User: The target is an attacin C-terminal domain-containing protein from Muscinae flies, possibly one domain of a longer protein. The binder is a 64-residue minibinder.
Target: MGLSLTTNTHGVSNLNVSISQTVGDEKFKTLAGLFANMSLEGAPFFRGVFGEIQFSGNSLGISYAHVAYNGINLQNYLRLNIFRDPYESIDLKMFHNETRFNNSFGFRRFGGNLSWTYFAGHSIGFGFSQSTALNTTAMEAIFKLNLWKSEKGNCSLDLNSNLIHFIRGPLEGHQDVMASLTISFAL
Starting binder: QSDKSISEVYDEFAKANKEAKERLKKEGKLKDRSKEVNKIKKEFYKKYPDKKQMLQMIFSPSQN

In silico complex, binder last:
């Protein structure tokens, strides 16, 4: 179960709630769940399902959501563990998502990031994303700080922040900052 | 409620931001690029409130 409050440089705030269940062991785990996201300024509200397979430190995931304007969002990703020891890890994530609204307007975004996670909870990553339909390319710096984790490891509090720099398209030369505080529960 | 499609609103937004970038370049004020983009976003959210959340999804490059 997860709860996050996200805000950006425009003061737009969203509440995200999720619930999930994990089955399996360290070598192979399957995770499935539900989520909902709503603006604190009101509707519309997004809702969906997600699933992930975890295998030897790697993961493959998918999500499907009903979004604004009778639209859909379909996301998939692959995360590869490049290096790991008890103190740190390096991961490569590749993703693709597609959003389509009821009036046939749609776009796809793909990209990836390379991240370094320290003490199994703090991370810094760098990535990019691109959408041909939006003529948009962006670079991103991604930060996570684990503020607290329960002894069992099933509860955590995290601060996440993204710095985004647009390098191509109508927003070229623009920078944006997002931050979120996330409480996560397992079981 | 506007009768414009989201595609039409996006094209209008893209044009407005392109023109704003060129104006800032001519004035030697490109350091204000993000401030001007954010101003245009707010104007469009007010002008097209029925499309606000759709526009936010379009301009949110969040990866997950």
């Amino acid at each position: 179960m997860g709860l996050s409050l996200t805000t950006n440089t425009h003061g737009v705030s969203n509440l995200n709630v999720s619930i999930s269940q994990t089955v399996g062991d360290e070598k192979f785990k399957t995770l499935a769940g539900l989520f909902a996201n709503m603006s604190l300024e009101g509707a519309p509200f997004f809702r969906g399902v997600f699933g992930e397979i975890q295998f030897s430190g790697n993961s493959l995931g998918i999500s499907y959501a009903h979004v604004a304007y009778n639209g859909i969002n379909l996301q998939n990703y692959l995360r590869l563990n490049i290096f790991r020891d008890p103190y740190e890890s390096i991961d490569l994530k590749m993703f693709h998502n597609e959003t389509r609204f009821n009036n046939s307007f749609g776009f796809r975004r793909f990209g990836g990031n390379l991240s370094w996670t320290y003490f199994a909870g703090h991370s810094i990553g760098f990535g990019f994303s691109q959408s041909t339909a939006l003529n948009t390319t962006a670079m991103e710096a991604i930060f996570k700080l684990n503020l607290w984790k329960s002894e069992k490891g099933n509860c955590s509090l995290d601060l996440n922040s993204n710095l985004i720099h647009f390098i191509r398209g109508p927003l070229e030369g623009h920078q944006d900052v997002m931050a979120s505080l996330t409480i996560s529960f397992a079981l | 409620q506007s009768d414009k499609s989201i595609s039409e609103v996006y094209d209008e937004f893209a044009k407005a931001n392109k023109e704003a970038k060129e104006r800032l370049k001519k004035e030697g004020k490109l350091k204000d690029r993000s401030k001007e983009v954010n101003k245009i976003k707010k104007e469009f959210y007010k002008k097209y409130p029925d499309k606000k959340q759709m526009l936010q999804m379009i301009f949110s490059p969040s990866q997950n």
Where does the binder sit?

Reply: Attacins are antibacterial proteins of insects. The binder covers a face of β-strands and the loops beside them. At its center lie the target's greasy residues F46, V67, F101, F105 and F107, with A133 and L134 in a neighboring loop. One edge is the stretch P170, L171, E172, G173 and H174; another includes H10, E41, A43 and P44.

The binder brings three helices and a C-terminal tail. Helix 1 supplies I6, Y10, F13, A14 and K21, helix 2 supplies R33, S34, V37 and K41, and helix 3 supplies M54, M57 and I58. Every structure here, and every verdict of stronger, weaker or unchanged binding, is a computed estimate, not a measurement. Each variant is compared with the parent, the best design so far.

User: Start with A14V, in helix 1. With respect to the target, does this variant bind more tightly than the parent?

Reply: No, predicted binding is essentially unchanged, so the parent stays. A14 packs on the target's P170, and V14 does the same. Valine is only slightly larger and equally nonpolar, which probably explains why little changes.

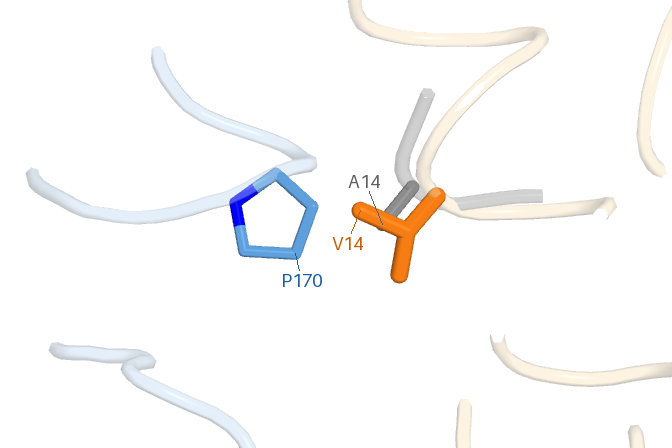
Close-up of A14V, with the old side chain in gray, the new one in orange and the target's P170 in blue. Throughout, dashed lines are the polar contacts of just the one model drawn; the text counts only contacts that most of the models share.

User: Is M54N, in helix 3, likely to hurt the interaction with the target?

Reply: No, the interaction is predicted to stay about the same, and the parent is kept. M54 lies against the target's Y69 and F101, and N54 still touches both. Asparagine is smaller and polar, so this spot seems not to depend on a greasy side chain.

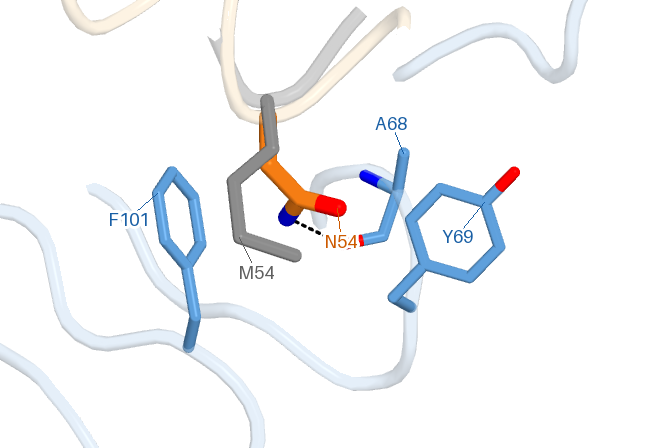
Close-up of M54N beside the target's A68, Y69 and F101.

User: Does V37P, in the middle of helix 2, weaken or strengthen the association?

Reply: It weakens it, by prediction, and the parent stays. V37 packs on the target's H174; P37 keeps that contact and adds L171. However, the binder's S34 loses its side-chain hydrogen bonds to H174 and to the backbone of Q175. Proline fits poorly inside a helix, so a local disturbance is a likely reason.

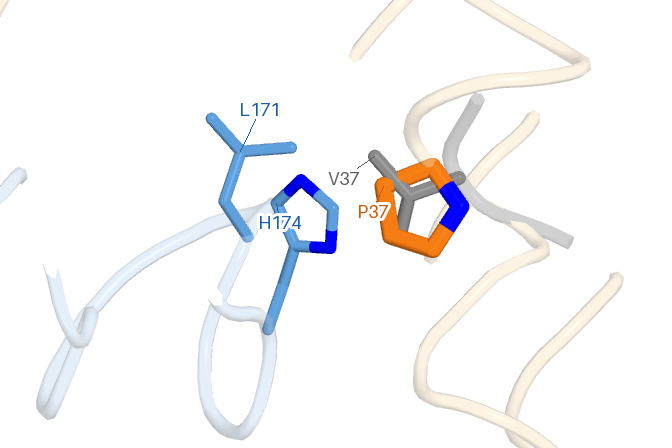
Close-up of V37P beside the target's L171 and H174.

User: A colleague thinks the K51V variant, changed in the loop before helix 3, binds more poorly than the parent. Is that true?

Reply: No, the two are predicted to bind comparably, and the parent stays. K51 makes only slight contact with the target's Y69, and so does V51. The neighboring K52 loses its salt bridge with the target's E41, yet the prediction hardly moves, perhaps because residue 51 itself contributes so little.

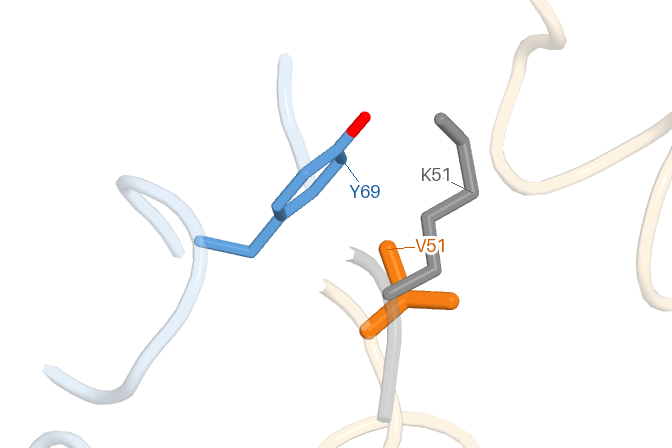
Close-up of K51V beside the target's Y69.

User: Claim: the Y10K variant, changed in helix 1, and the parent bind the target about equally. True or false?

Reply: False; the variant is predicted to bind better, and it becomes the new parent. Y10 packs on the target's L134 and hydrogen-bonds to that residue's backbone. K10 gives up the hydrogen bond but packs on both F105 and L134. The binder's F13 also reaches L134, while I58 and S60 lose backbone hydrogen bonds to R109. With contacts both gained and lost, they don't settle why lysine does better.

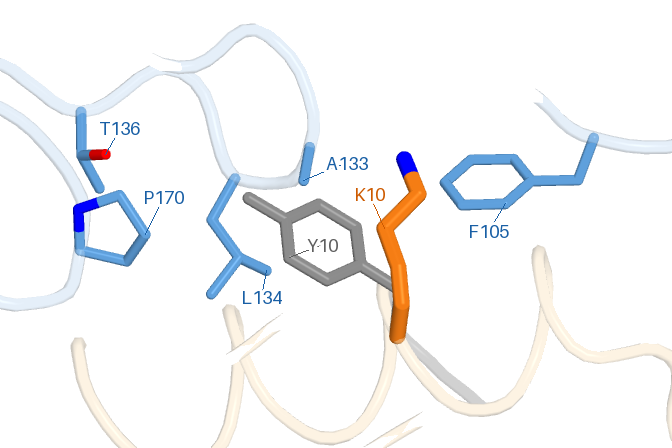
Close-up of Y10K beside the target's F105, A133, L134, T136 and P170.

User: With K10 in place, does S62G, in the C-terminal tail, bind more tightly than the parent?

Reply: Yes, it is predicted to bind more tightly, and G62 is carried forward alongside K10. Directly, the substitution gives something up: S62 packs on the target's M178, whereas G62 only grazes M178 and R109. The gains lie elsewhere, with K41 and the backbone of F59 hydrogen-bonding to the target's H10, and R33 packing on H174. Glycine makes the chain more flexible, which may let the tail settle better.

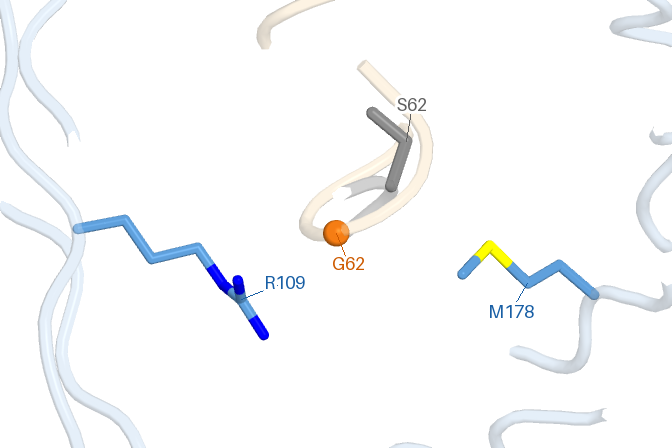
Close-up of S62G beside the target's R109 and M178.

User: Back to position 54, now with M54Q. Is it likely to hurt the interaction?

Reply: No, predicted binding stays about the same, so the parent is unchanged. Q54 rests on the target's Y69 and F101 just as M54 does. Glutamine is close to methionine in length, and its polarity seems to cost little here, as with asparagine.

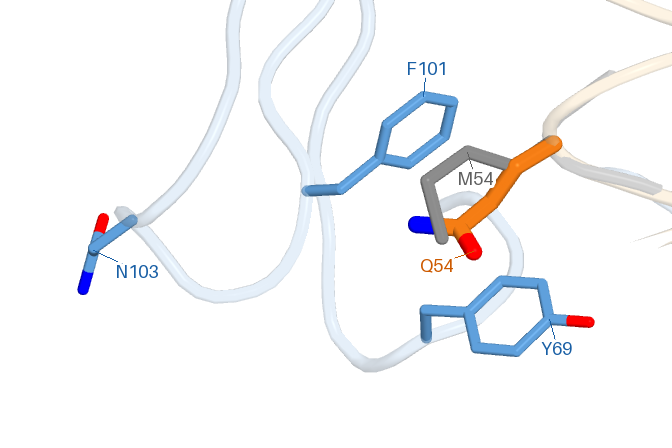
Close-up of M54Q beside the target's Y69, F101 and N103.

User: Does K10N weaken or strengthen the association?

Reply: Neither, according to the prediction, and K10 stays in the parent. K10 packs on the target's F105, while the shorter N10 packs on L134 instead. Since uncharged asparagine does about as well, lysine's charge is probably not essential at this position.

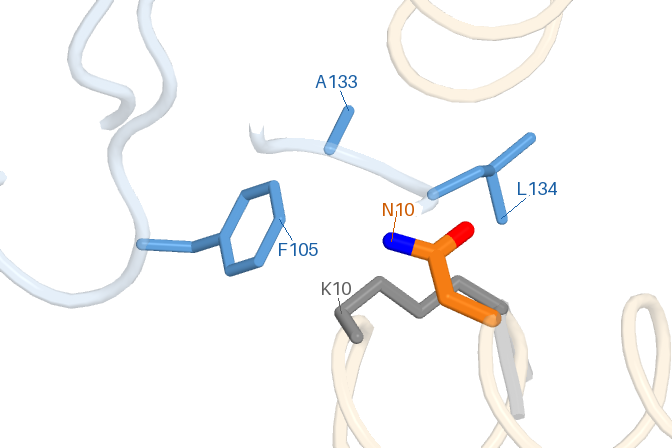
Close-up of K10N beside the target's F105, A133 and L134.

User: Someone suggests that the F13L variant, changed in helix 1, binds more poorly than the parent. Do you agree?

Reply: Yes, it is predicted to bind more weakly, and the parent stays. F13 packs on the target's L134 and L171, but L13 keeps only L134. Leucine lacks the broad aromatic ring and probably covers less of this greasy patch. Contacts from the binder's R33, S34 and N38 to H174, Q175 and H10 also disappear.

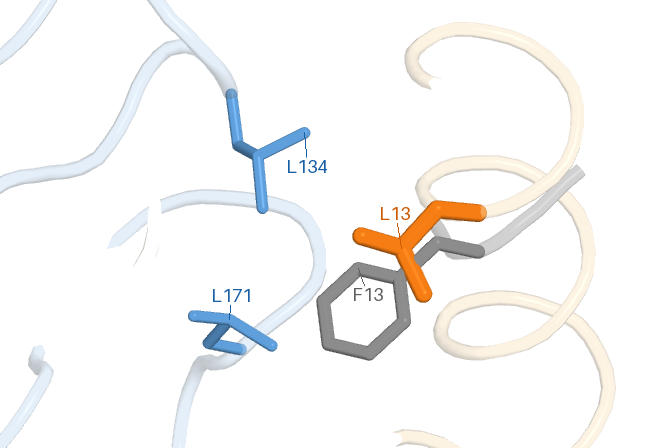
Close-up of F13L beside the target's L134 and L171.

User: Claim: V37L and the parent bind about equally. True or false?

Reply: False; the variant is predicted to bind far worse, and V37 is kept. L37 still packs on the target's H174, as V37 does, so the loss isn't in that contact. Around it, N17 comes away from L171, R33 from H174, and S34 loses its hydrogen bond to Q175. Leucine is bulkier than valine, and may crowd its neighbors.

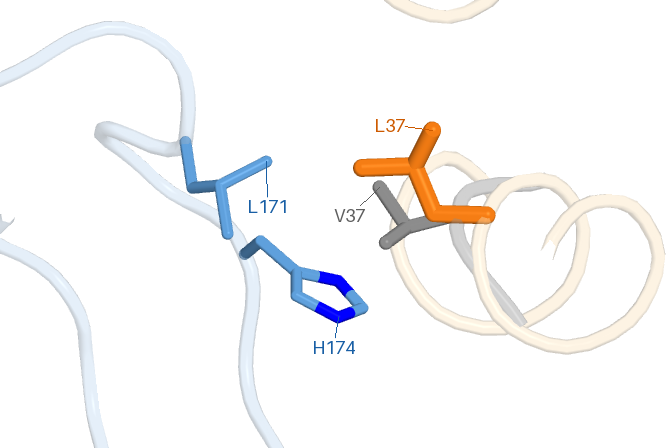
Close-up of V37L beside the target's L171 and H174.

User: Does I58W, near the end of helix 3, bind more tightly than the parent?

Reply: No, binding is predicted to be weaker, and the parent stays. I58 packs on the target's F105, F107 and L134. W58 keeps both phenylalanines but swaps L134 for A133, and the binder's K10 moves from F105 to L134. Tryptophan is probably too large for the space isoleucine fills.

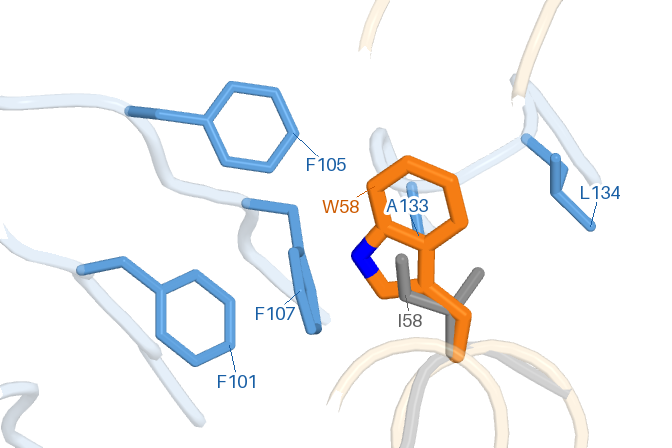
Close-up of I58W beside the target's F101, F105, F107, A133 and L134.

User: Is K42Q, in helix 2, likely to hurt the interaction?

Reply: No, the prediction is essentially unchanged, and so is the parent. K42 packs on the target's H10, while Q42 hydrogen-bonds to that residue's backbone. One modest contact with H10 seems to replace another, with no sign that the lysine's charge is needed.

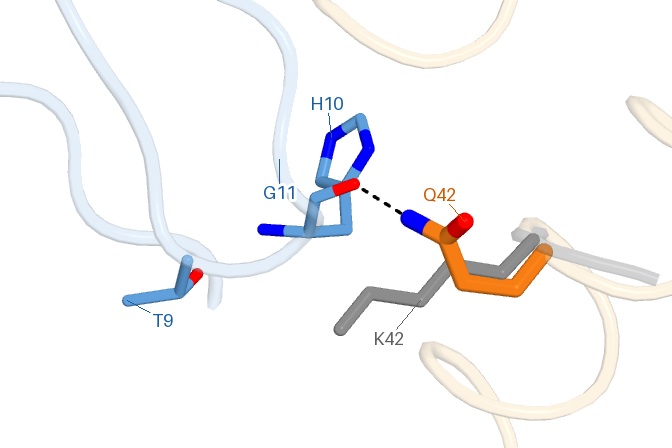
Close-up of K42Q beside the target's T9, H10 and G11.

User: Does N17I, in helix 1, weaken or strengthen the association?

Reply: It weakens it greatly, by prediction, and the parent stays. Both N17 and I17 pack on the target's L171, but with isoleucine the whole binder shifts in the model. A14 and K18 lose P170, and K21 loses its salt bridge with E172. Trading a polar side chain for a greasy, branched one apparently doesn't suit this edge.

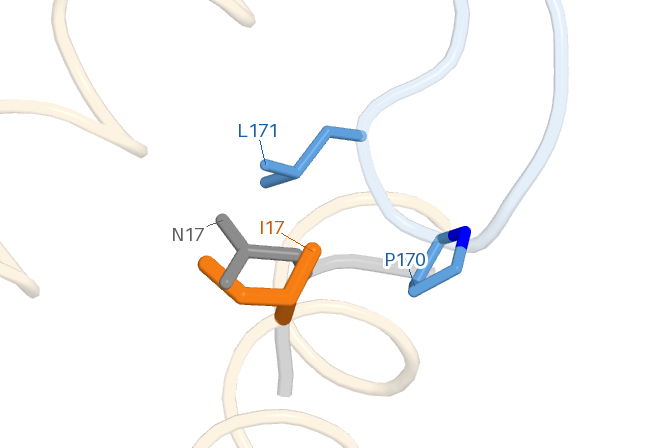
Close-up of N17I beside the target's P170 and L171.

User: My colleague expects I6V, near the start of helix 1, to bind more poorly than the parent. Is that right?

Reply: No, binding is predicted to be comparable, and the parent is kept. I6 packs on the target's F105, and V6 does too. Valine is slightly smaller but just as nonpolar, which likely suffices, even though the binder's P61 loses its contact with I164.

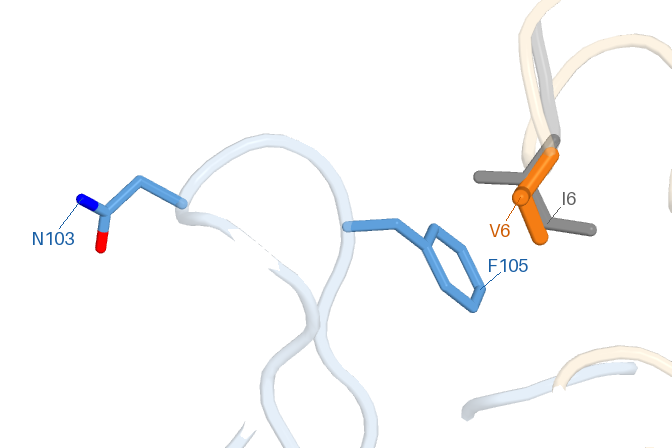
Close-up of I6V beside the target's N103 and F105.

User: Claim: Q56Y, in helix 3, leaves binding about equal to the parent's. True or false?

Reply: False; the variant is predicted to bind worse, so Q56 stays. Q56 packs on the target's V12. Y56 does as well, and adds a hydrogen bond to N14. Against that, K41 and the backbone of F59 lose their hydrogen bonds to H10, and R33 no longer packs on H174. The larger tyrosine may gain its own contact at its neighbors' expense.

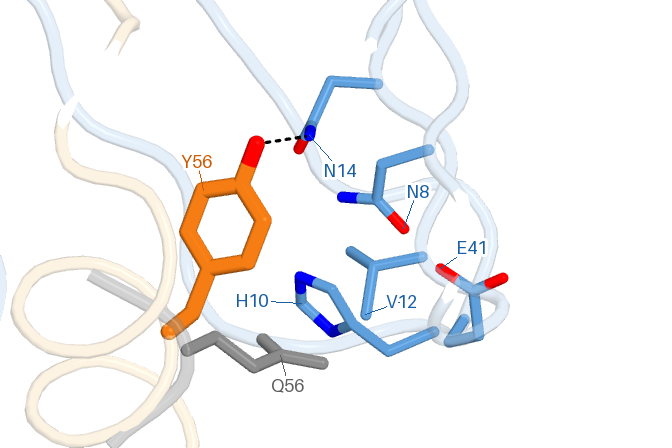
Close-up of Q56Y beside the target's N8, H10, V12, N14 and E41.

User: Does M54V bind more tightly than the parent?

Reply: No, predicted binding is essentially unchanged, and the parent stays. V54 still packs on the target's Y69 and F101, like M54. Valine is shorter but nonpolar, and this position again appears forgiving.

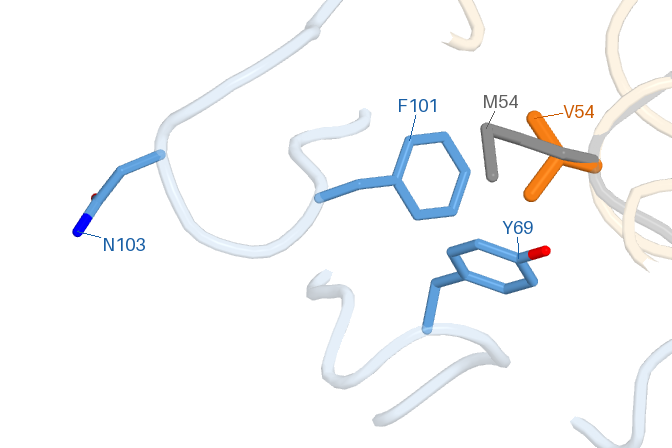
Close-up of M54V beside the target's Y69, F101 and N103.

User: Is F13P likely to hurt the interaction?

Reply: Yes, it is predicted to hurt it badly, and F13 is kept. F13 packs on the target's L134 and L171; P13 loses both and touches P170 instead. The modelled binder shifts, and K21 loses its salt bridge with E172. Proline removes the aromatic ring and also tends to disrupt a helix, so either could contribute.

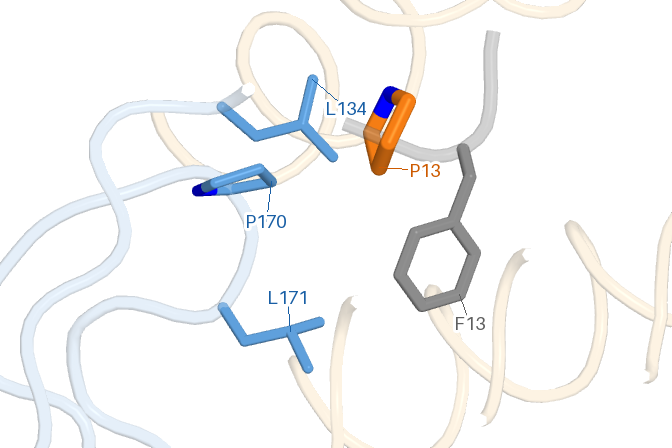
Close-up of F13P beside the target's L134, P170 and L171.

User: Does R33E, in helix 2, weaken or strengthen the association?

Reply: It weakens it greatly, by prediction, and R33 stays. R33 hydrogen-bonds to the backbone of the target's P170 and E172 and packs on G173 and H174. E33 keeps only G173. The substitution also reverses the charge, probably setting a negative side chain near the target's own E172.

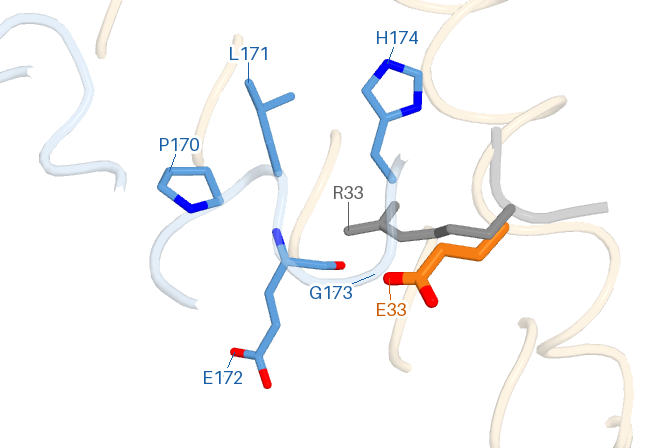
Close-up of R33E beside the target's P170, L171, E172, G173 and H174.

User: Which design comes out best overall?

Reply: The parent carrying Y10K and S62G, which is predicted to bind far better than the starting design. Each substitution is predicted to help when it is added.
Final binder: QSDKSISEVKDEFAKANKEAKERLKKEGKLKDRSKEVNKIKKEFYKKYPDKKQMLQMIFSPGQN

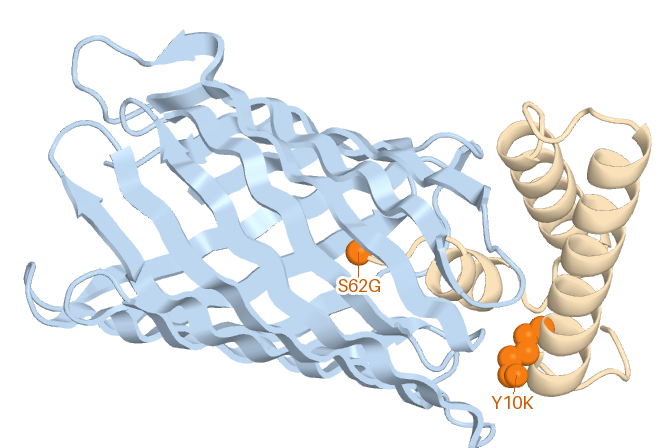
The whole final complex, with the target in pale blue, the binder in pale orange and the side chains that differ from the start, at positions 10 and 62, as orange spheres.

User: What does this target want from a binder?

Reply: The predictions favor an aromatic side chain at position 13, against the target's L134 and L171: leucine is worse there and proline much worse. They favor valine at 37, beside H174, where both proline and leucine lose ground. Position 58 suits isoleucine among the target's F105, F107 and L134, and tryptophan looks too big.

Along the P170 to H174 edge, they favor a positively charged arginine at 33 and a polar asparagine at 17. Glutamate and isoleucine, the only replacements tried at those two positions, are both predicted to be very costly.

Position 10 does better with lysine than with tyrosine, and asparagine matches lysine. In the tail, glycine is preferred to serine at 62, perhaps for its flexibility. Other positions are forgiving: 54 accepts asparagine, glutamine or valine, and the single conservative changes at 6 and 14 make little difference, as do K42Q and K51V.

What to avoid, then, is proline within the helices, extra bulk at 37, 56 or 58, and negative charge at 33. A new contact alone is a poor guide, since Q56Y gains a hydrogen bond and is still predicted to bind worse. Whether any of these designs really binds remains unknown.